A review of antibody Fv designs against a Flavobacteriales LTD domain-containing protein

Target, an LTD domain-containing protein from a Flavobacteriales bacterium (possibly one domain of it): MNKLYTLTLCIFSVIAFSSCEKCSTCTTTSEDPETFGTVITDEVCGSGRDYDDQIEIYNTANWDCVEND

Starting Fv, with its heavy chain (HC) and light chain (LC) each numbered sequentially: VH: QVQLVQSGAEVKKPGSSVKVSCKTSGGSFDDHSVNWVRQAPGQGPEWMGRVIPSYDLINYAQKFQGRITITADKSTSTAYMELSSLTSEDTAIYYCARYPLPDDDDKNIYWGQGTLVTVSS VL: QSVLTQPPSASGTPGQRVTISCSGSSSKVALTYVNWYQHLPGTAPKLLMSSNDIRPSGVPARFSGSKSGTSASLAISGLRSEDEADYYCASWDRILRAWVFGGGTKLTVL

All structures and binding effects described here come from computation, not from measurement.

Step 1. The replacements HC I52L, HC P102S and LC W92F are made together. HC I52 in CDR-H2 and HC P102 in CDR-H3 both rest against target F36, while LC W92 in CDR-L3 covers target E31, D32 and P33 and hydrogen-bonds to D32. Computed binding goes down sharply, so the starting design remains the current lead. The variant cannot be placed reliably on the target. Phenylalanine lacks tryptophan's hydrogen-bond donor and serine offers less nonpolar surface than proline, but the loss cannot be assigned to any one replacement.

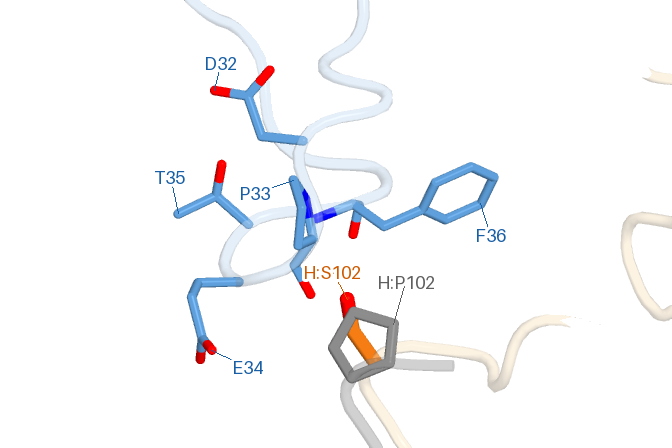
HC P102S overlaid on the starting pose near target D32 to F36, with the old side chain gray, the new one orange and target residues blue. Each close-up shows one of several predicted models, with close polar atoms joined by dashes; only those that persist from model to model count as bonds in the text.

Step 2. This step combines HC I52Y, HC N59W and LC S51W. HC I52 contacts target F36, HC N59 in CDR-H2 grazes target E31, and LC S51 in CDR-L2 hydrogen-bonds to target E34. The combination is predicted to weaken binding greatly and is dropped. No dependable pose emerges. All three side chains grow into large aromatics, which may crowd the target loop, and tryptophan is unlikely to reproduce the short reach of the serine hydroxyl.

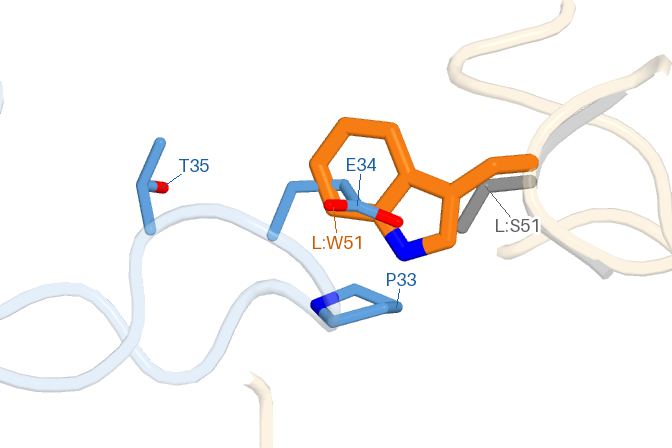
LC S51W overlaid on the starting pose, with target P33, E34 and T35.

Step 3. LC W99D changes a CDR-L3 tryptophan that lies against target P33. Predicted affinity decreases steeply, and the tryptophan stays. The model no longer settles on a binding position. Aromatic faces pair well with proline rings, so aspartate probably removes a useful surface while bringing negative charge toward an already acidic loop.

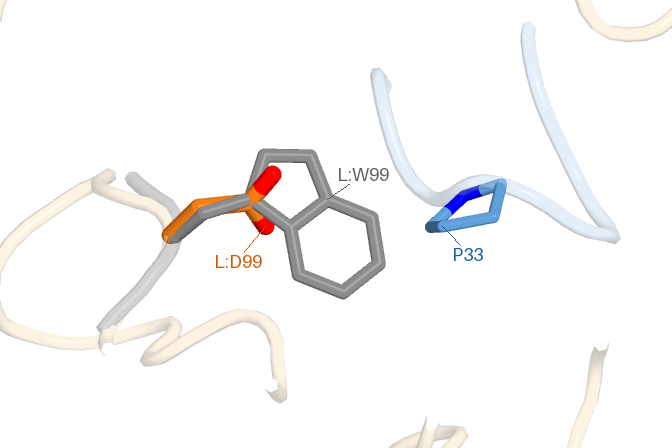
LC W99D overlaid on the starting pose beside target P33.

Step 4. LC P56S replaces a CDR-L2 proline that has no persistent contact with the target. There is a large fall in computed binding, and the replacement is not kept. The pose becomes uncertain. The contacts do not explain this result, although proline may help hold the local backbone in shape.

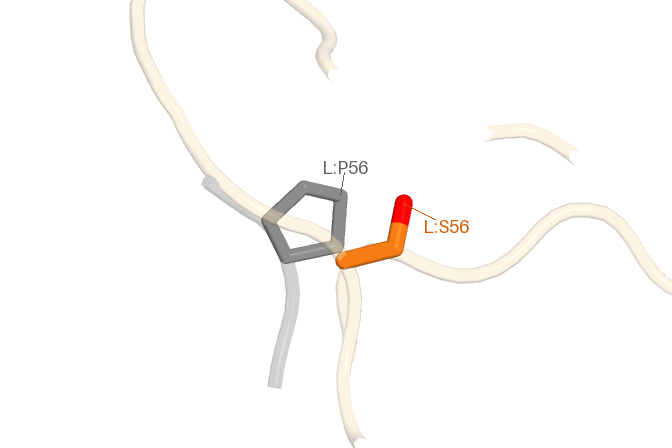
LC P56S overlaid on the starting pose, with no target residue near enough to draw.

Step 5. HC L57E puts a carboxylate in CDR-H2, where the leucine leans on target E31. This is predicted to weaken binding severely, leaving the current lead unchanged. No trustworthy complex is obtained. Leucine can lie along the carbon portion of a glutamate side chain, whereas a second glutamate would probably repel it.

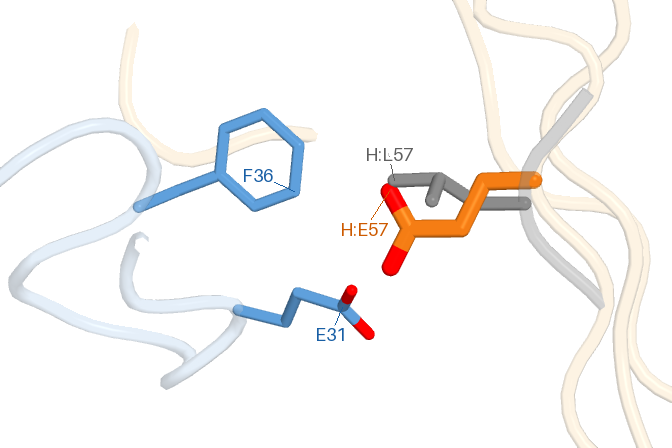
HC L57E overlaid on the starting pose, with target E31 and F36.

Step 6. LC W99I returns to the tryptophan against target P33, this time with a branched aliphatic side chain. Computed binding goes down a long way, and the variant is discarded. Its placement is unreliable. Since both isoleucine and aspartate lose here, charge cannot be the whole explanation, and the position seems to need the breadth or flatness of the indole ring.

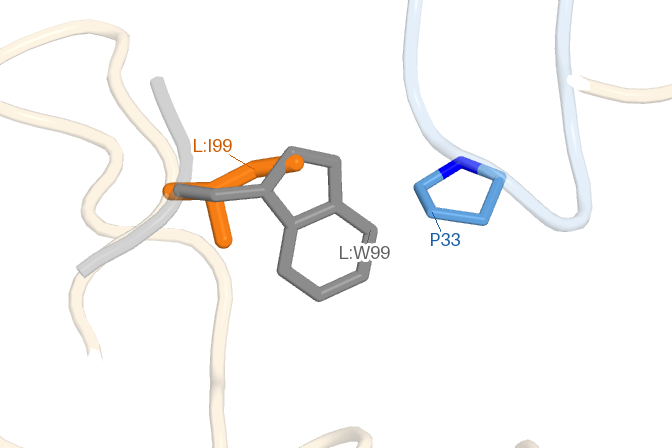
LC W99I overlaid on the starting pose next to target P33.

Step 7. HC Y55N, HC L57Y and LC I95V are tried as a set. HC Y55 in CDR-H2 touches target F36, and HC L57 touches target E31. LC I95 in CDR-L3 packs against target Y58 and makes a backbone hydrogen bond with target W63. Predicted affinity decreases, and none of the three is carried forward. With no well-defined pose, the cause stays open. Valine may fall short of the target helix, or the two CDR-H2 replacements may fit the target loop poorly.

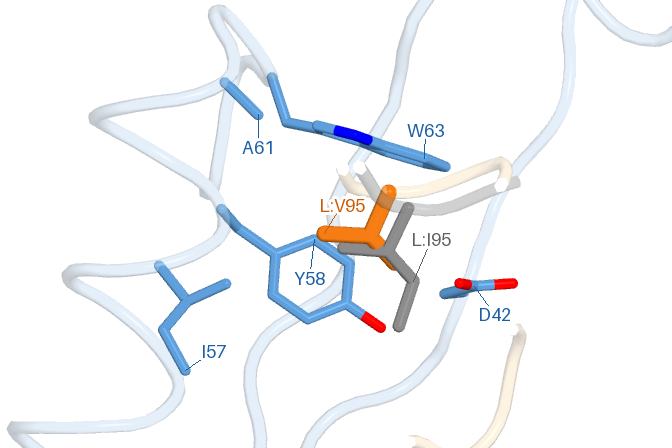
LC I95V with target D42, I57, Y58, A61 and W63.

Step 8. LC L96P alters a CDR-L3 leucine that only brushes I57 and A61 in the target helix. Computed binding goes down, so the leucine is retained. The proline makes no lasting contact with the target, and the Fv shifts position. Because the lost contacts are so light, a likelier cause is that proline constrains the backbone between LC I95 and LC R97, both of which engage the target.

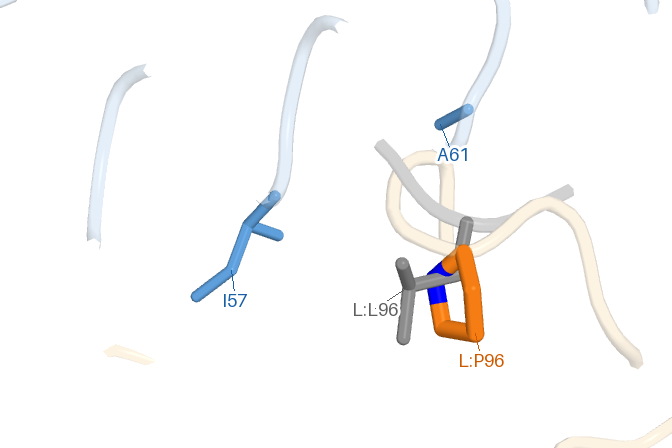
LC L96P with target I57 and A61.

Step 9. HC I52Q is made alone, at the isoleucine resting against target F36. It is predicted to weaken binding by a wide margin and is set aside. The complex loses its defined pose. A polar amide is probably a poor partner for the phenyl ring. Leucine and tyrosine also appear in losing variants, so isoleucine's shape may matter too, but those variants carry other replacements.

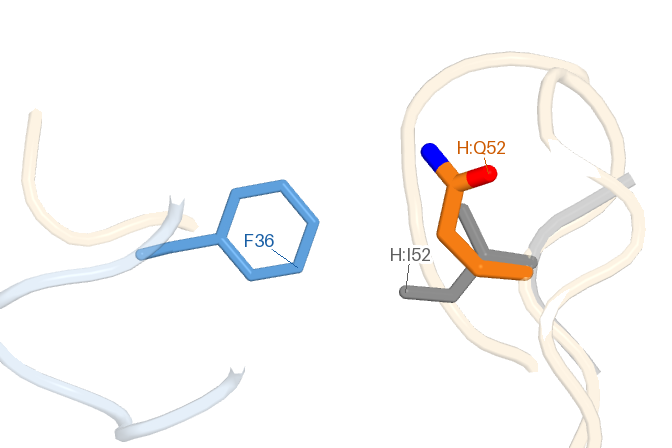
HC I52Q overlaid on the starting pose beside target F36.

Step 10. LC R97L replaces a CDR-L3 arginine that packs against target T28 and E31, forms a salt bridge with E31, and hydrogen-bonds to T28 and the backbone of target A61. Predicted affinity is essentially unchanged, and the current lead stands. Leucine keeps only the packing against target E31. Elsewhere, HC P102 reaches target T35, LC R94 and LC I95 settle against target W63, and LC Y33 loses target P33. The added packing may offset the lost polar bonds, which appear less essential than they look.

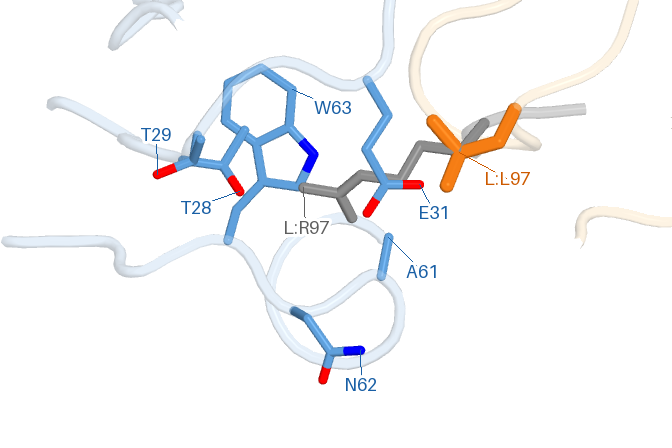
LC R97L with target T28, T29, E31, A61, N62 and W63.

Step 11. The replacements are HC Y55L, LC Y33Q and LC R94K. HC Y55 contacts target F36, LC Y33 in CDR-L1 lies across target D32, P33 and E34, and LC R94 in CDR-L3 forms salt bridges with target D32 and D42. Computed binding drops heavily, and the set is not adopted. No convincing pose is found. Keeping a positive charge at LC position 94 is evidently not enough in this combination, but the three effects cannot be separated.

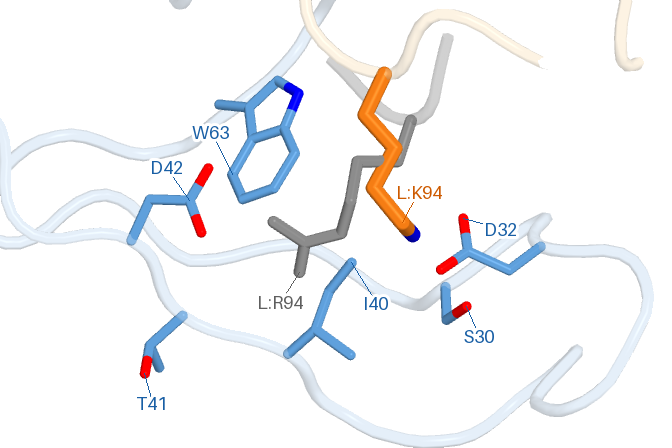
LC R94K overlaid on the starting pose, with target S30, D32, I40, T41, D42 and W63.

Step 12. LC Y33S, LC R94H and LC A98G enter together. LC Y33 spans target D32 to E34, LC R94 pairs with target D32 and D42, and LC A98 in CDR-L3 has no regular target contact. Predicted affinity increases, and this variant becomes the current lead. The Fv moves into a new position, where LC S33 touches only target E34 and LC G98 stays out of contact. LC H94 gives up the salt bridges, nestles against target S30, D32, I40 and W63, and makes a backbone hydrogen bond with W63. LC I95 adds packing against target A61 and W63, and LC R97 against A61. Hydrogen bonds are lost from LC W92 to target D32 and from LC R97 to target T28 and A61. Closer packing of CDR-L3 plausibly outweighs the lost polar contacts. Histidine may suit this mixed polar and nonpolar patch, and the two smaller residues may let the loops settle, but credit belongs to the set.

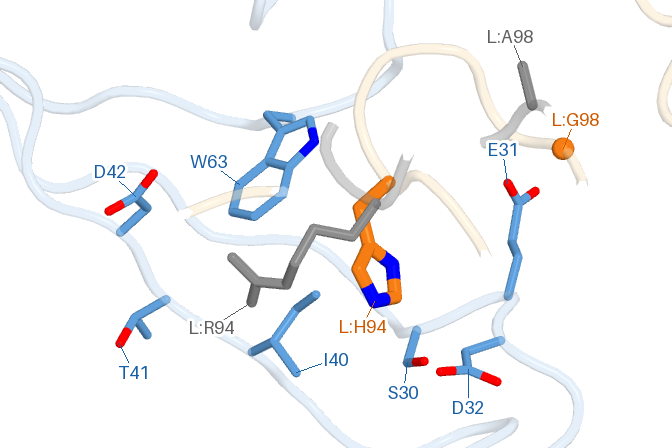
LC R94H and LC A98G with target S30, E31, D32, I40, T41, D42 and W63.

Step 13. HC P100L, LC K28D and LC S51N are applied to the new lead. HC P100 in CDR-H3 skims target P33, LC K28 in CDR-L1 is marginally in contact with target D42, and LC S51 hydrogen-bonds to target E34. The three are predicted to weaken binding substantially, and all are dropped. The variant has no reliable placement. Possible contributors are a reshaped CDR-H3, an aspartate near target D42, and an amide that fits less well than the serine hydroxyl.

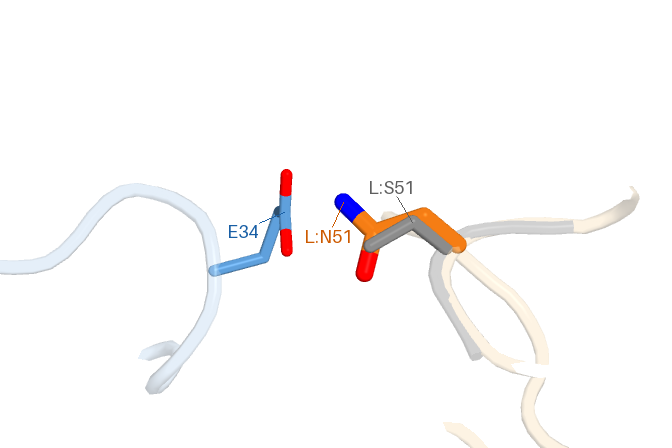
LC S51N overlaid on the current lead's pose beside target E34.

Step 14. HC Y55V shortens the CDR-H2 side chain that lies against target F36. Computed binding goes up, and the valine joins the current lead. It makes no sustained target contact itself. Instead, CDR-H3 gains contacts: HC L101 packs against target F36, while HC Y99 meets target P33 and hydrogen-bonds to target E34. Removing the bulky ring may allow the target loop to sit closer to CDR-H3. Asparagine and leucine at this position appear only alongside other replacements and on the starting design, so it is unclear whether any smaller residue would serve.

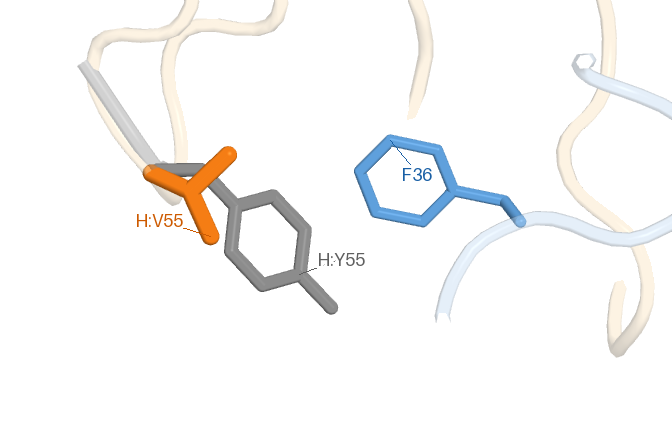
HC Y55V with target F36.

Step 15. HC R50K, LC S50R and LC W92S are combined. In the current lead, HC R50 in CDR-H2 hydrogen-bonds to the backbone of target E31, the framework residue LC S50 just reaches target E34, and LC W92 covers target E31 to P33. Predicted affinity decreases sharply, and the current lead is kept. HC K50 forms a salt bridge with target E31, but LC R50 only grazes target E34 and LC S92 only grazes target D32. As the pose shifts, HC I52 and HC L57 lose target F36, and HC N59 loses a hydrogen bond to target E31. New hydrogen bonds join LC H94, I95 and R97 to target D42, W63 and T28, respectively. These polar gains apparently cannot make up for the lost packing, though no single replacement can be blamed.

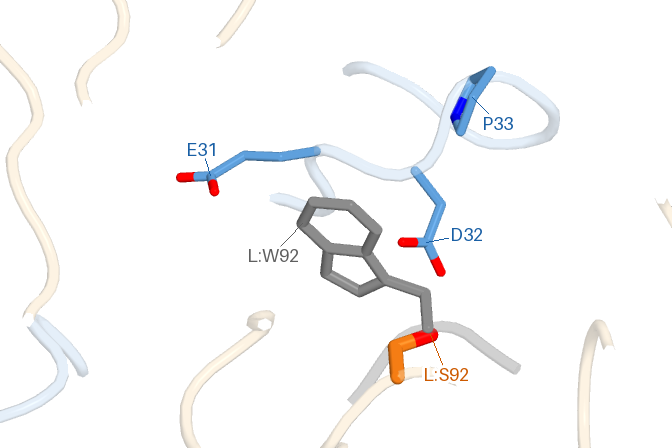
LC W92S with target E31, D32 and P33.

The best design overall is the lead from step 14, carrying HC Y55V, LC Y33S, LC R94H and LC A98G. Its predicted binding is much stronger than that of the starting Fv, and its interface is modelled with confidence.

Final design: VH: QVQLVQSGAEVKKPGSSVKVSCKTSGGSFDDHSVNWVRQAPGQGPEWMGRVIPSVDLINYAQKFQGRITITADKSTSTAYMELSSLTSEDTAIYYCARYPLPDDDDKNIYWGQGTLVTVSS VL: QSVLTQPPSASGTPGQRVTISCSGSSSKVALTSVNWYQHLPGTAPKLLMSSNDIRPSGVPARFSGSKSGTSASLAISGLRSEDEADYYCASWDHILRGWVFGGGTKLTVL

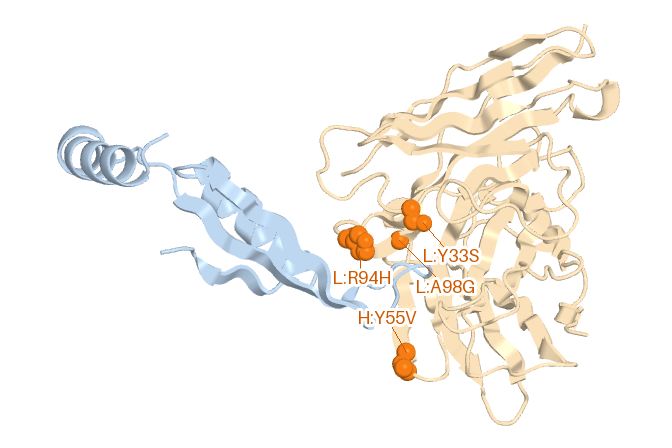
The whole final complex, with the target pale blue, the binder pale orange and the side chains that differ from the start shown as orange spheres.

The predictions favor a binder that packs closely around the target loop from E31 to F36. Target P33 wants broad aromatic surfaces, supplied by LC W92, LC W99 and HC Y99, with the most direct evidence for LC W99. Target F36 is best served by the nonpolar side chains of HC I52, L57, L101 and P102, with valine preferred to tyrosine at HC position 55. The loop's glutamates take polar partners: target E31 engages HC R50, HC N59 and LC R97, and target E34 accepts hydrogen bonds from the hydroxyls of LC S51 and HC Y99.

On the neighboring surface, the favored design places a compact ring, LC H94, against target S30, D32, I40 and W63, and a branched hydrophobic residue, LC I95, against target Y58, A61 and W63. Salt bridges seem negotiable, since those of LC R94 and LC R97 can be given up without a predicted penalty in variants that gain packing. The predictions argue against acidic side chains facing the acidic loop, smaller residues at LC W99, a polar residue at HC I52, proline at LC L96, and serine at LC P56, even though that last position lies outside the interface.